# Computed edits to a nanobody against an EexN family lipoprotein

The target is an EexN family lipoprotein from Flavobacteriales, and the sequence shown may be only one domain of it. Both chains are numbered sequentially.

Target: MKFKLFSIFALAIFATSSCSDPDAWDDEKKQVLIDKCDTEIYDCDCYVKTTVEAFPKAQDYNKTLENESANADAVEAYYQKLDGCMTE

Starting nanobody, the first parent: DVQLVESGGGVVQPGGSLRLSCVASGYLMWWMDKGWYRQAPGKEREKVAHIAVGETQNYADSAKGRFTISRDESKNTVYLQMNSLRPEDTAAYYCRAERISVFQVYWGQGTLVTVSS

Co-folded model of the target and the binder:
């Protein structure tokens, strides 16, 4: 009887060790960037690379851009880097 | 709910000047890529001038040296100063803005520019 609780406990330990990093730029989060990018104005591969470099933690990208005026210095610096991704 | 309203179009003689204005409401022009496009009858719409949020400016070859894009942040407005106007500049001129954070595009209704004797 008590050993079955041990198996459940061990499974919970493995589950905690396999959690994805919510800060990581995985393929799904990068695909969201690609999908919204305006291909008429930007090189969207450049846009994704620049974004990941400017915000190494994916959660910081969302938090920073949710309030541009409260984060004006960071947002302005990021948008200036994106100018380098504009196509003709 | 972003809205763009152009003004300043009209009829002018060759060699004349006009200044177009585009006022935004509902969002700060500061946080948008903004520019001017035009469409002459029977032609595709073309970019005339663009100023990015990072302040990089870009002009079509047909506009270089004659047209100047500028902005006034206190009035939430982008301008197109058009000098040395030619009959081929006759077109409907459209303000375009894009919110970079979400890549949402907004267009004005257009203002007509006619260059004729």
């Amino acid at each position: 009887m008590k050993f079955k609780l041990f198996s459940i406990f061990a499974l919970a330990i493995f589950a905690t060790s396999s959690c994805s990093d919510p800060d990581a730029w995985d393929d799904e989060k990068k695909q969201v960037l690609i999908d919204k990018c305006d291909t008429e104005i930007y090189d969207c591969d450049c846009y994704v690379k620049t974004t990941v470099e400017a915000f190494p933690k994916a959660q910081d990208y969302n938090k920073t851009l949710e309030n541009e005026s409260a984060n004006a210095d960071a947002v302005e610096a990021y948008y200036q880097k994106l100018d380098g991704c504009m196509t003709e | 709910d972003v809205q763009l309203v152009e003004s300043g179009g009209g009829v002018v003689q060759p060699g004349g000047s006009l200044r177009l204005s585009c006022v935004a409401s509902g969002y700060l022009m500061w946080w948008m890529d903004k520019g001017w496009y035009r469409q002459a009858p029977g032609k595709e719409r073309e970019k005339v001038a663009h100023i990015a949020v990072g302040e990089t400016q870009n002009y079509a070859d047909s506009a270089k040296g004659r047209f100047t894009i500028s902005r006034d942040e206190s009035k939430n407005t982008v301008y197109l100063q058009m000098n040395s106007l030619r009959p081929e500049d006759t077109a409907a001129y459209y303000c375009r803005a894009e919110r970079i954070s979400v890549f949402q595009v907004y267009w004005g209704q257009g203002t007509l520019v006619t260059v004729s004797s």

Every structure and binding outcome below was calculated; none was measured at the bench.

## 1. H50L and G54N

This mutant carried two edits in CDR2: H to L at position 50 and G to N at position 54. Recognition of the target was predicted to be far poorer, so the parent stayed. In the parent, H50 lay against the target's M86, and the backbone of G54 hydrogen-bonded to the target's D83. The mutant gave no reliable model, so its new contacts are unknown. One possible reason is that a side chain at 54 disturbed a turn that had depended on glycine's small size, but the two edits were not separated.

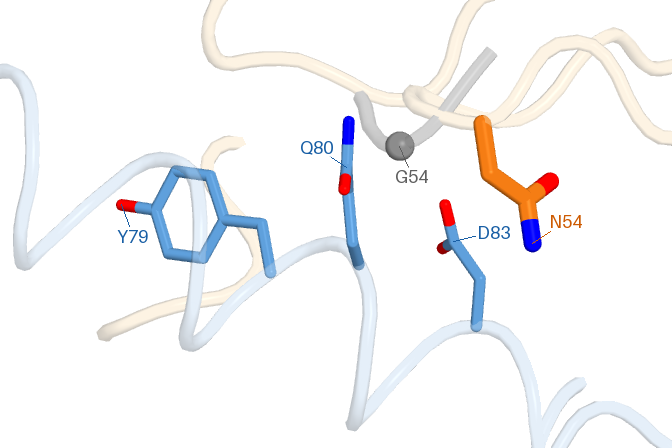
Close-up of G54N, with the old side chain in gray, the new one in orange and target residues Y79, Q80 and D83 in blue. Only one of the repeated predictions is pictured each time, with dashes for its possible hydrogen bonds; only those that persist from model to model count as bonds in the text.

## 2. L28F and S101A

Here the edits were L to F at position 28 in CDR1 and S to A at position 101 in CDR3. Following them, the complex with the target was predicted to be far less stable, and the parent was kept. L28 had only grazed the target's S69. S101 had hydrogen-bonded to the target's K36 and Y79 through its backbone, which alanine also has. The mutant's pose could not be trusted, and the parent's contacts do not explain so large a drop.

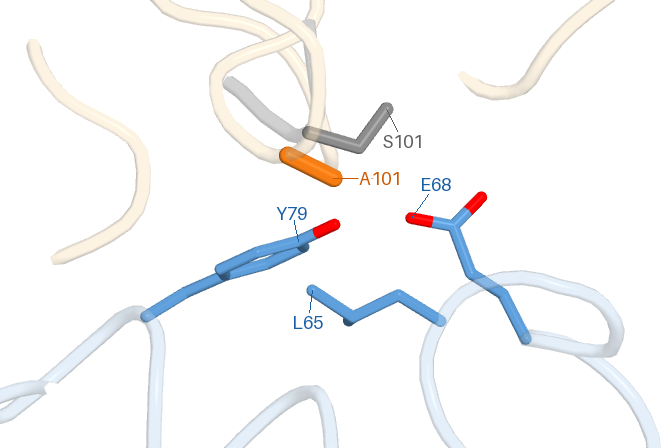
Close-up of S101A, with target residues L65, E68 and Y79.

## 3. Y27F and G54Q

The next mutant combined Y to F at position 27 in CDR1 with G to Q at position 54 in CDR2. Of the two, the parent was the predicted better binder, by a wide margin, and it remained in place. Y27 had hydrogen-bonded to the target's E68, while G54 had made its backbone bond to D83. Phenylalanine lacks the hydroxyl, so loss of the E68 bond may have contributed. The mutant's own interface was not reliably modelled, and the share owed to G54Q is unknown.

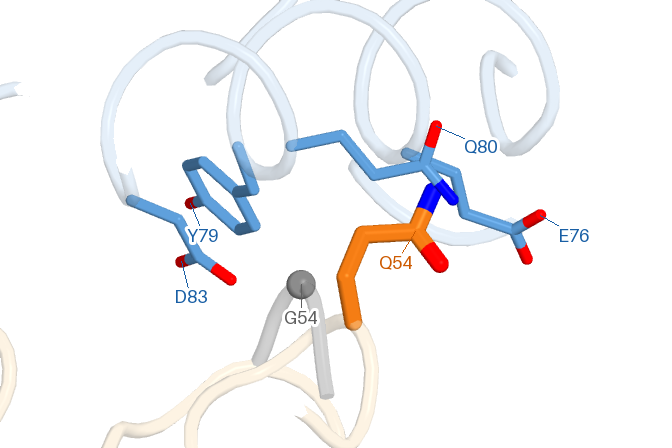
Close-up of G54Q, laid onto the earlier design's pose, with target residues E76, Y79, Q80 and D83.

## 4. Y27L and S101N

This time the edits were Y to L at position 27 and S to N at position 101. With them adopted, the target was predicted to be held far more weakly, and the parent stood. Leucine, like phenylalanine, cannot hydrogen-bond to the target's E68 through its side chain, which may be part of the reason. S101 had bonded to K36 and Y79 by its backbone, so the effect of asparagine there is harder to judge, and again no dependable pose emerged.

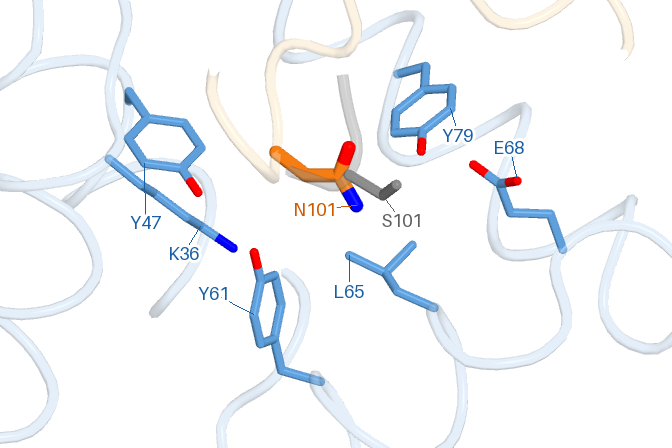
Close-up of S101N, laid onto the earlier design's pose, with target residues K36, Y47, Y61, L65, E68 and Y79.

## 5. R96S and S101K

Both edits fell in CDR3: R to S at position 96 and S to K at position 101. Versus the parent, the mutant was predicted to bind far worse, and it was dropped. R96 had formed a salt bridge with the target's D38. Serine carries no charge, so losing that attraction is a plausible cause, especially as the binder's own acidic E98 also sits near D38. The mutant's contacts could not be modelled with confidence, and the effect of S101K was not isolated.

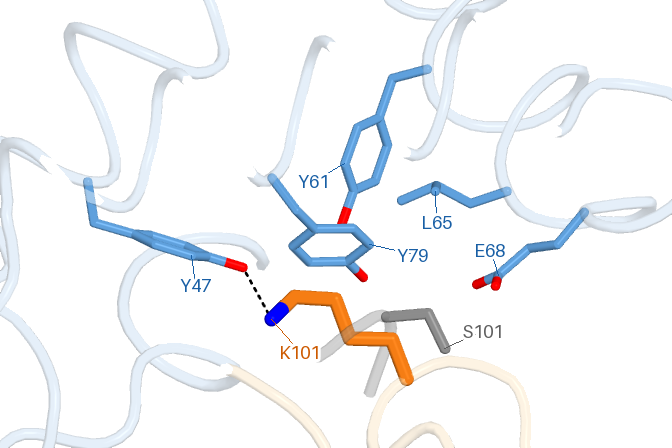
Close-up of S101K, with target residues Y47, Y61, L65, E68 and Y79.

## 6. N58K and F103M

One edit was in CDR2, N to K at position 58, and the other in CDR3, F to M at position 103. Placed in the parent, the pair was predicted to shift binding favorably, and this mutant became the new parent. N58 had made no steady contact; K58 lay against the target's M86 and E88, where its positive charge probably suits the acidic E88. M103 kept F103's contacts with K36, Y42 and Y47 but gave up C37 and D38. Elsewhere, the binder's Y37 gained a hydrogen bond to E40, while I100 lost Y42.

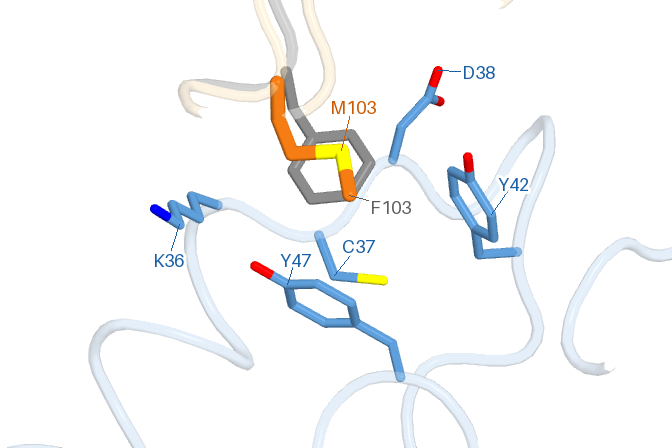
Close-up of F103M, with target residues K36, C37, D38, Y42 and Y47.

## 7. A52G and I100L

The edits were A to G at position 52 in CDR2 and I to L at position 100 in CDR3. Recognition of the target was predicted to be better, and both edits were carried forward. G52 kept only a marginal touch on the target's M86 and D83. L100 contacted Y42 as well as Y79, where I100 had reached only Y79; that wider apolar contact may have helped. V53 also gained contact with Q80 and a backbone hydrogen bond to D83. Against this, W30 lost E76 and R96 lost I41.

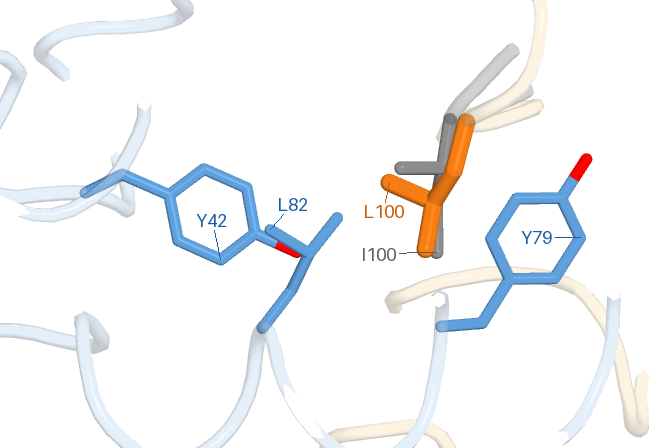
Close-up of I100L, with target residues Y42, Y79 and L82.

## 8. T56M and L100V

This mutant had T to M at position 56 in CDR2 and L to V at position 100 in CDR3. The complex was predicted to be less stable, so the parent was retained. M56 kept the backbone hydrogen bond to the target's D83 and the contacts with D83 and M86, but lost the side-chain bond to D83. V100 kept Y79 and lost Y42. Y27 also lost E68, and M103 lost Y42, while D33 gained I41 and S101 a bond to E68. Methionine's inability to replace threonine's hydroxyl is a likely factor, alongside the shorter valine.

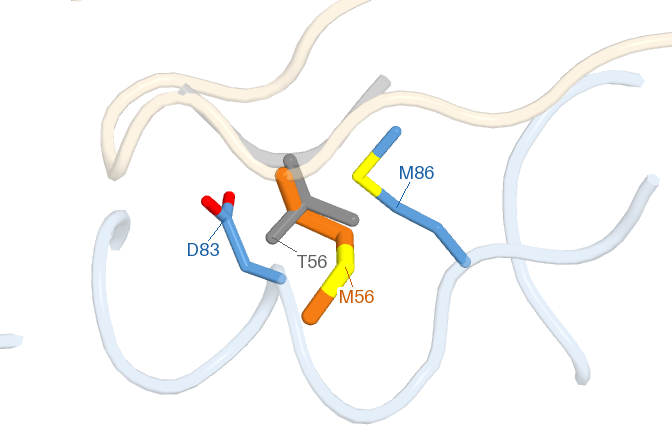
Close-up of T56M, with target residues D83 and M86.

## 9. L100M and S101K

Neighboring CDR3 positions changed here: L to M at 100 and S to K at 101. Of the parent and the mutant, the predicted better binder was the parent, which stayed. M100 still met the target's Y42 and Y79. K101's side chain hydrogen-bonded to the backbone of L65 and E66 and lay along L65, E66 and E68, but its own backbone lost the bond to Y79. M103 lost Y42 and Y47, and D33 came near D38, negative beside negative. Perhaps the larger lysine gained contacts at the expense of its neighbors.

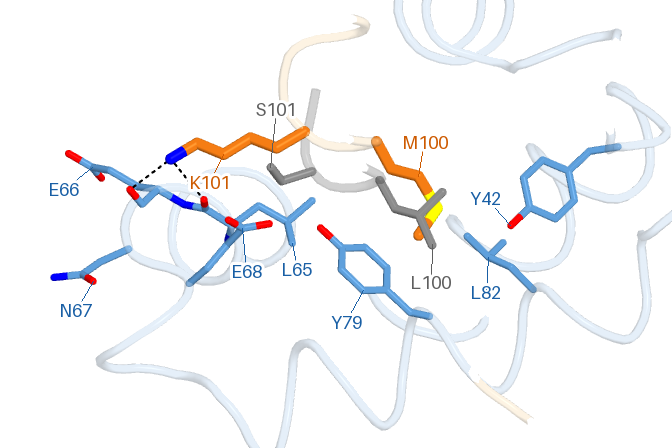
Close-up of L100M and S101K, with target residues Y42, L65, E66, N67, E68, Y79 and L82.

## 10. V53R and R96E

The edits were V to R at position 53 in CDR2 and R to E at position 96 in CDR3. With both adopted, the target was predicted to be held far more weakly, and the parent remained. R53 formed a salt bridge with the target's E76 and kept Y79 and the backbone bond to D83, though it lost Q80. E96 lost the salt bridge to D38 and found no steady partner. Reversing the charge opposite an acidic residue is the likeliest problem. Y27 also lost E68, and Y37 its bond to E40.

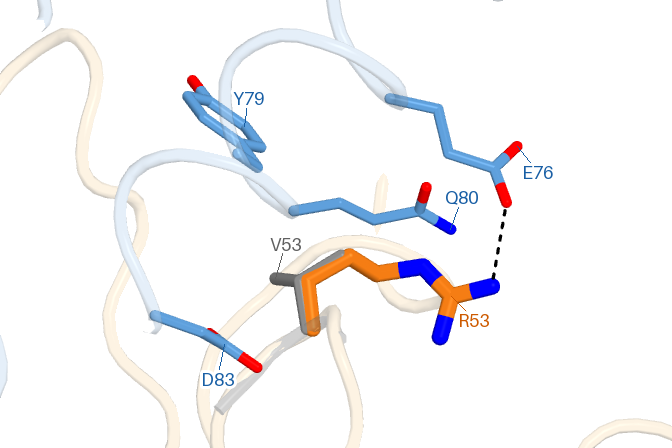
Close-up of V53R, with target residues E76, Y79, Q80 and D83.

## 11. D33N and Y59K

This mutant paired D to N at position 33 in CDR1 with Y to K at position 59 in CDR2. Versus the parent, it was predicted to bind about equally well, so the parent was not replaced. D33 had only brushed the target's I41, Y42 and M86, whereas N33 hydrogen-bonded to Y42. Position 59 stayed at the margin, near E88, before and after. The contacts do not show why the new bond brought no predicted gain.

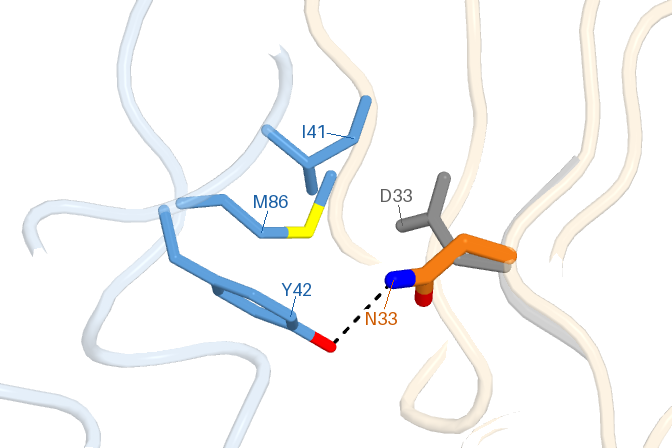
Close-up of D33N, with target residues I41, Y42 and M86.

## 12. W31H and V53A

Here W became H at position 31 in CDR1, and V became A at position 53 in CDR2. The pair was predicted to shift binding unfavorably, and the parent was kept. W31 had spread over the target's E68, A72, V75 and Y79; H31 lay only against Y79, with a hydrogen bond to E68. A53 kept Y79 and the backbone bond to D83 but lost Q80. R99 also lost its salt bridge with E68. Both new side chains are smaller, and reduced coverage probably mattered.

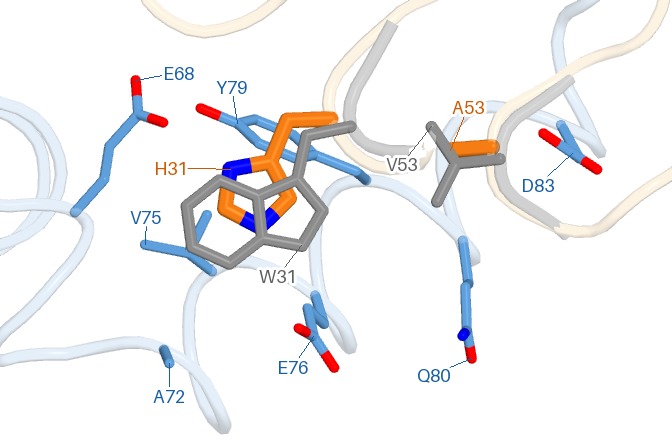
Close-up of W31H and V53A, with target residues E68, A72, V75, E76, Y79, Q80 and D83.

## 13. K34V and S101A

The edits were K to V at position 34 in CDR1 and S to A at position 101 in CDR3. Recognition of the target was predicted to be better, and this mutant became the parent. Position 34 had no steady target contact before or after, so any contribution from it is unexplained. A101 kept the backbone bonds to the target's K36 and Y79 and added contact with L65, an apolar match that may have helped. D33 also gained I41. The same S101A edit had fared far worse alongside L28F in the starting design, so its effect depends on its company.

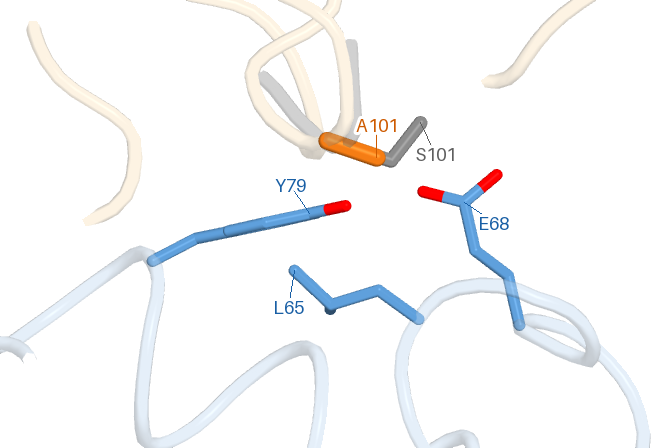
Close-up of S101A, with target residues L65, E68 and Y79.

## 14. I51A and T56S

Both edits were in CDR2: I to A at position 51 and T to S at position 56. The complex was predicted to be less stable, and the parent stayed. Position 51 merely skimmed the target's M86 in either form. S56 kept the backbone bond to D83 but lost the side-chain bond to D83 and the contact with M86. As with T56M, losing that side-chain bond may be part of the cause. V53 also lost Q80, and K58 lost T87.

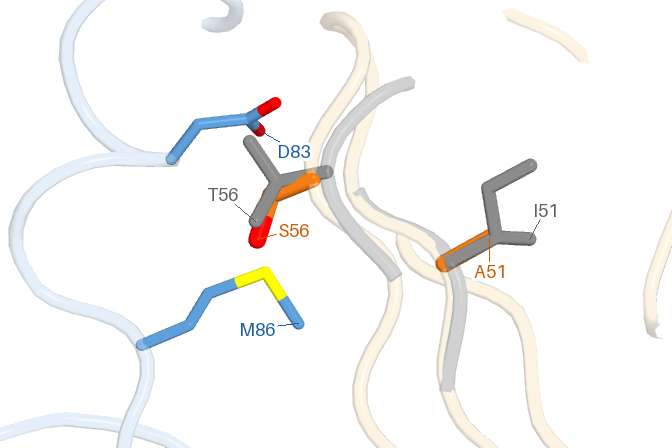
Close-up of I51A and T56S, with target residues D83 and M86.

## 15. W31L and E98Y

This mutant had W to L at position 31 in CDR1 and E to Y at position 98 in CDR3. Of the two, the predicted better binder was the parent, by a wide margin. L31 kept the target's E76 and Y79 but lost E68, A72, V75 and a hydrogen bond to E76, probably because leucine is smaller and cannot hydrogen-bond through its side chain. Y98 removed a negative charge from beside D38 and bonded to the backbone of K36. Yet A101 lost its own bond to K36, and M103 lost Y42 and Y47.

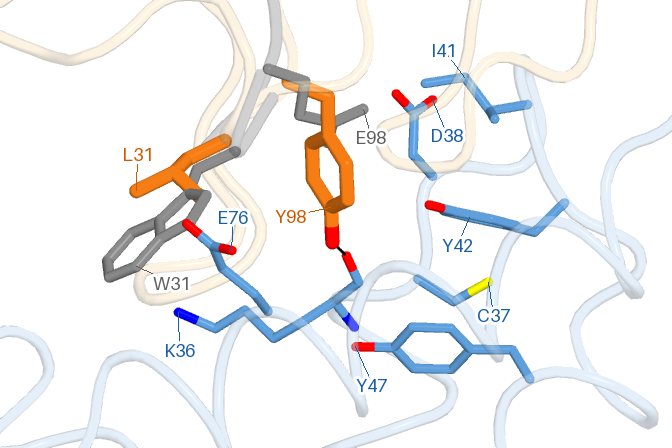
Close-up of W31L and E98Y, with target residues K36, C37, D38, I41, Y42, Y47 and E76.

## 16. R96Y and E98Y

Two CDR3 residues became tyrosine: R at position 96 and E at position 98. With both adopted, the target was predicted to be held far more weakly, and the parent was retained. Y96 lay against the target's I41, losing the salt bridge to D38 and the contact with E40. Y98 reached D38, I41 and Y42 and bonded to the backbone of K36, but A101 again lost its bond there. The missing positive charge opposite D38 is the likeliest reason.

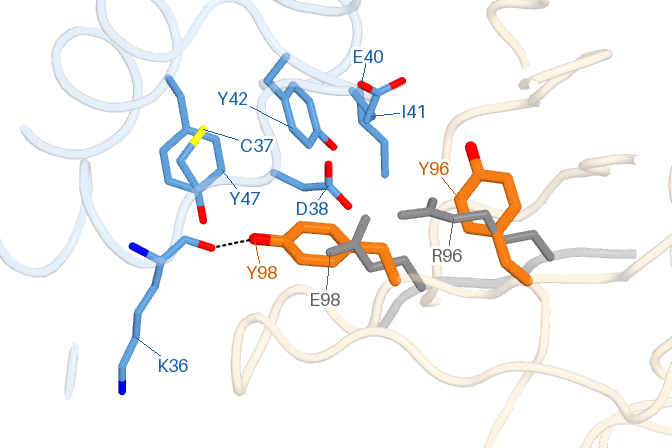
Close-up of R96Y and E98Y, with target residues K36, C37, D38, E40, I41, Y42 and Y47.

## The best design and what this target wants

The overall best was the K34V and S101A mutant, which also carried N58K, F103M, A52G and I100L. It was predicted to bind far better than the starting design.

Final nanobody: DVQLVESGGGVVQPGGSLRLSCVASGYLMWWMDVGWYRQAPGKEREKVAHIGVGETQKYADSAKGRFTISRDESKNTVYLQMNSLRPEDTAAYYCRAERLAVMQVYWGQGTLVTVSS

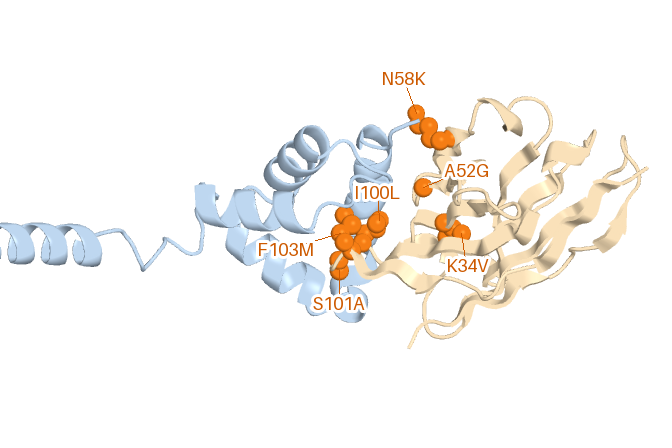
The whole final complex, with the target in pale blue, the binder in pale orange and the side chains that differ from the start as orange spheres.

The predictions favor a binder that matches an acidic, partly aromatic surface. Position 96 should stay arginine, facing D38: serine, glutamate and tyrosine all came with large predicted losses, though always beside another edit. Lysine at 58, near E88, belonged to a favorable pair.

Position 31 favors a broad aromatic side chain; histidine and leucine both covered less of the helical surface around A72, V75 and Y79. Position 100 favors leucine, which reaches Y42 and Y79. Valine lost Y42, and methionine kept both but came with a poorer outcome beside S101K. Methionine at 103 is compatible with K36, Y42 and Y47.

Tyrosine at 27 is worth keeping for its bond to E68, as is threonine at 56, whose side chain and backbone both bond to D83. Glycine at 54 is the cautious choice, since both replacements came with large losses. At 101, small alanine worked in the later design, whereas lysine fared poorly twice.

What to avoid, then, is removing positive charge opposite D38, shrinking W31, or trading away established bonds to E68 and D83 for new contacts. Glutamate at 98 looks awkward beside D38, yet both tyrosine replacements came with large predicted losses, so it is best left alone until tested by itself.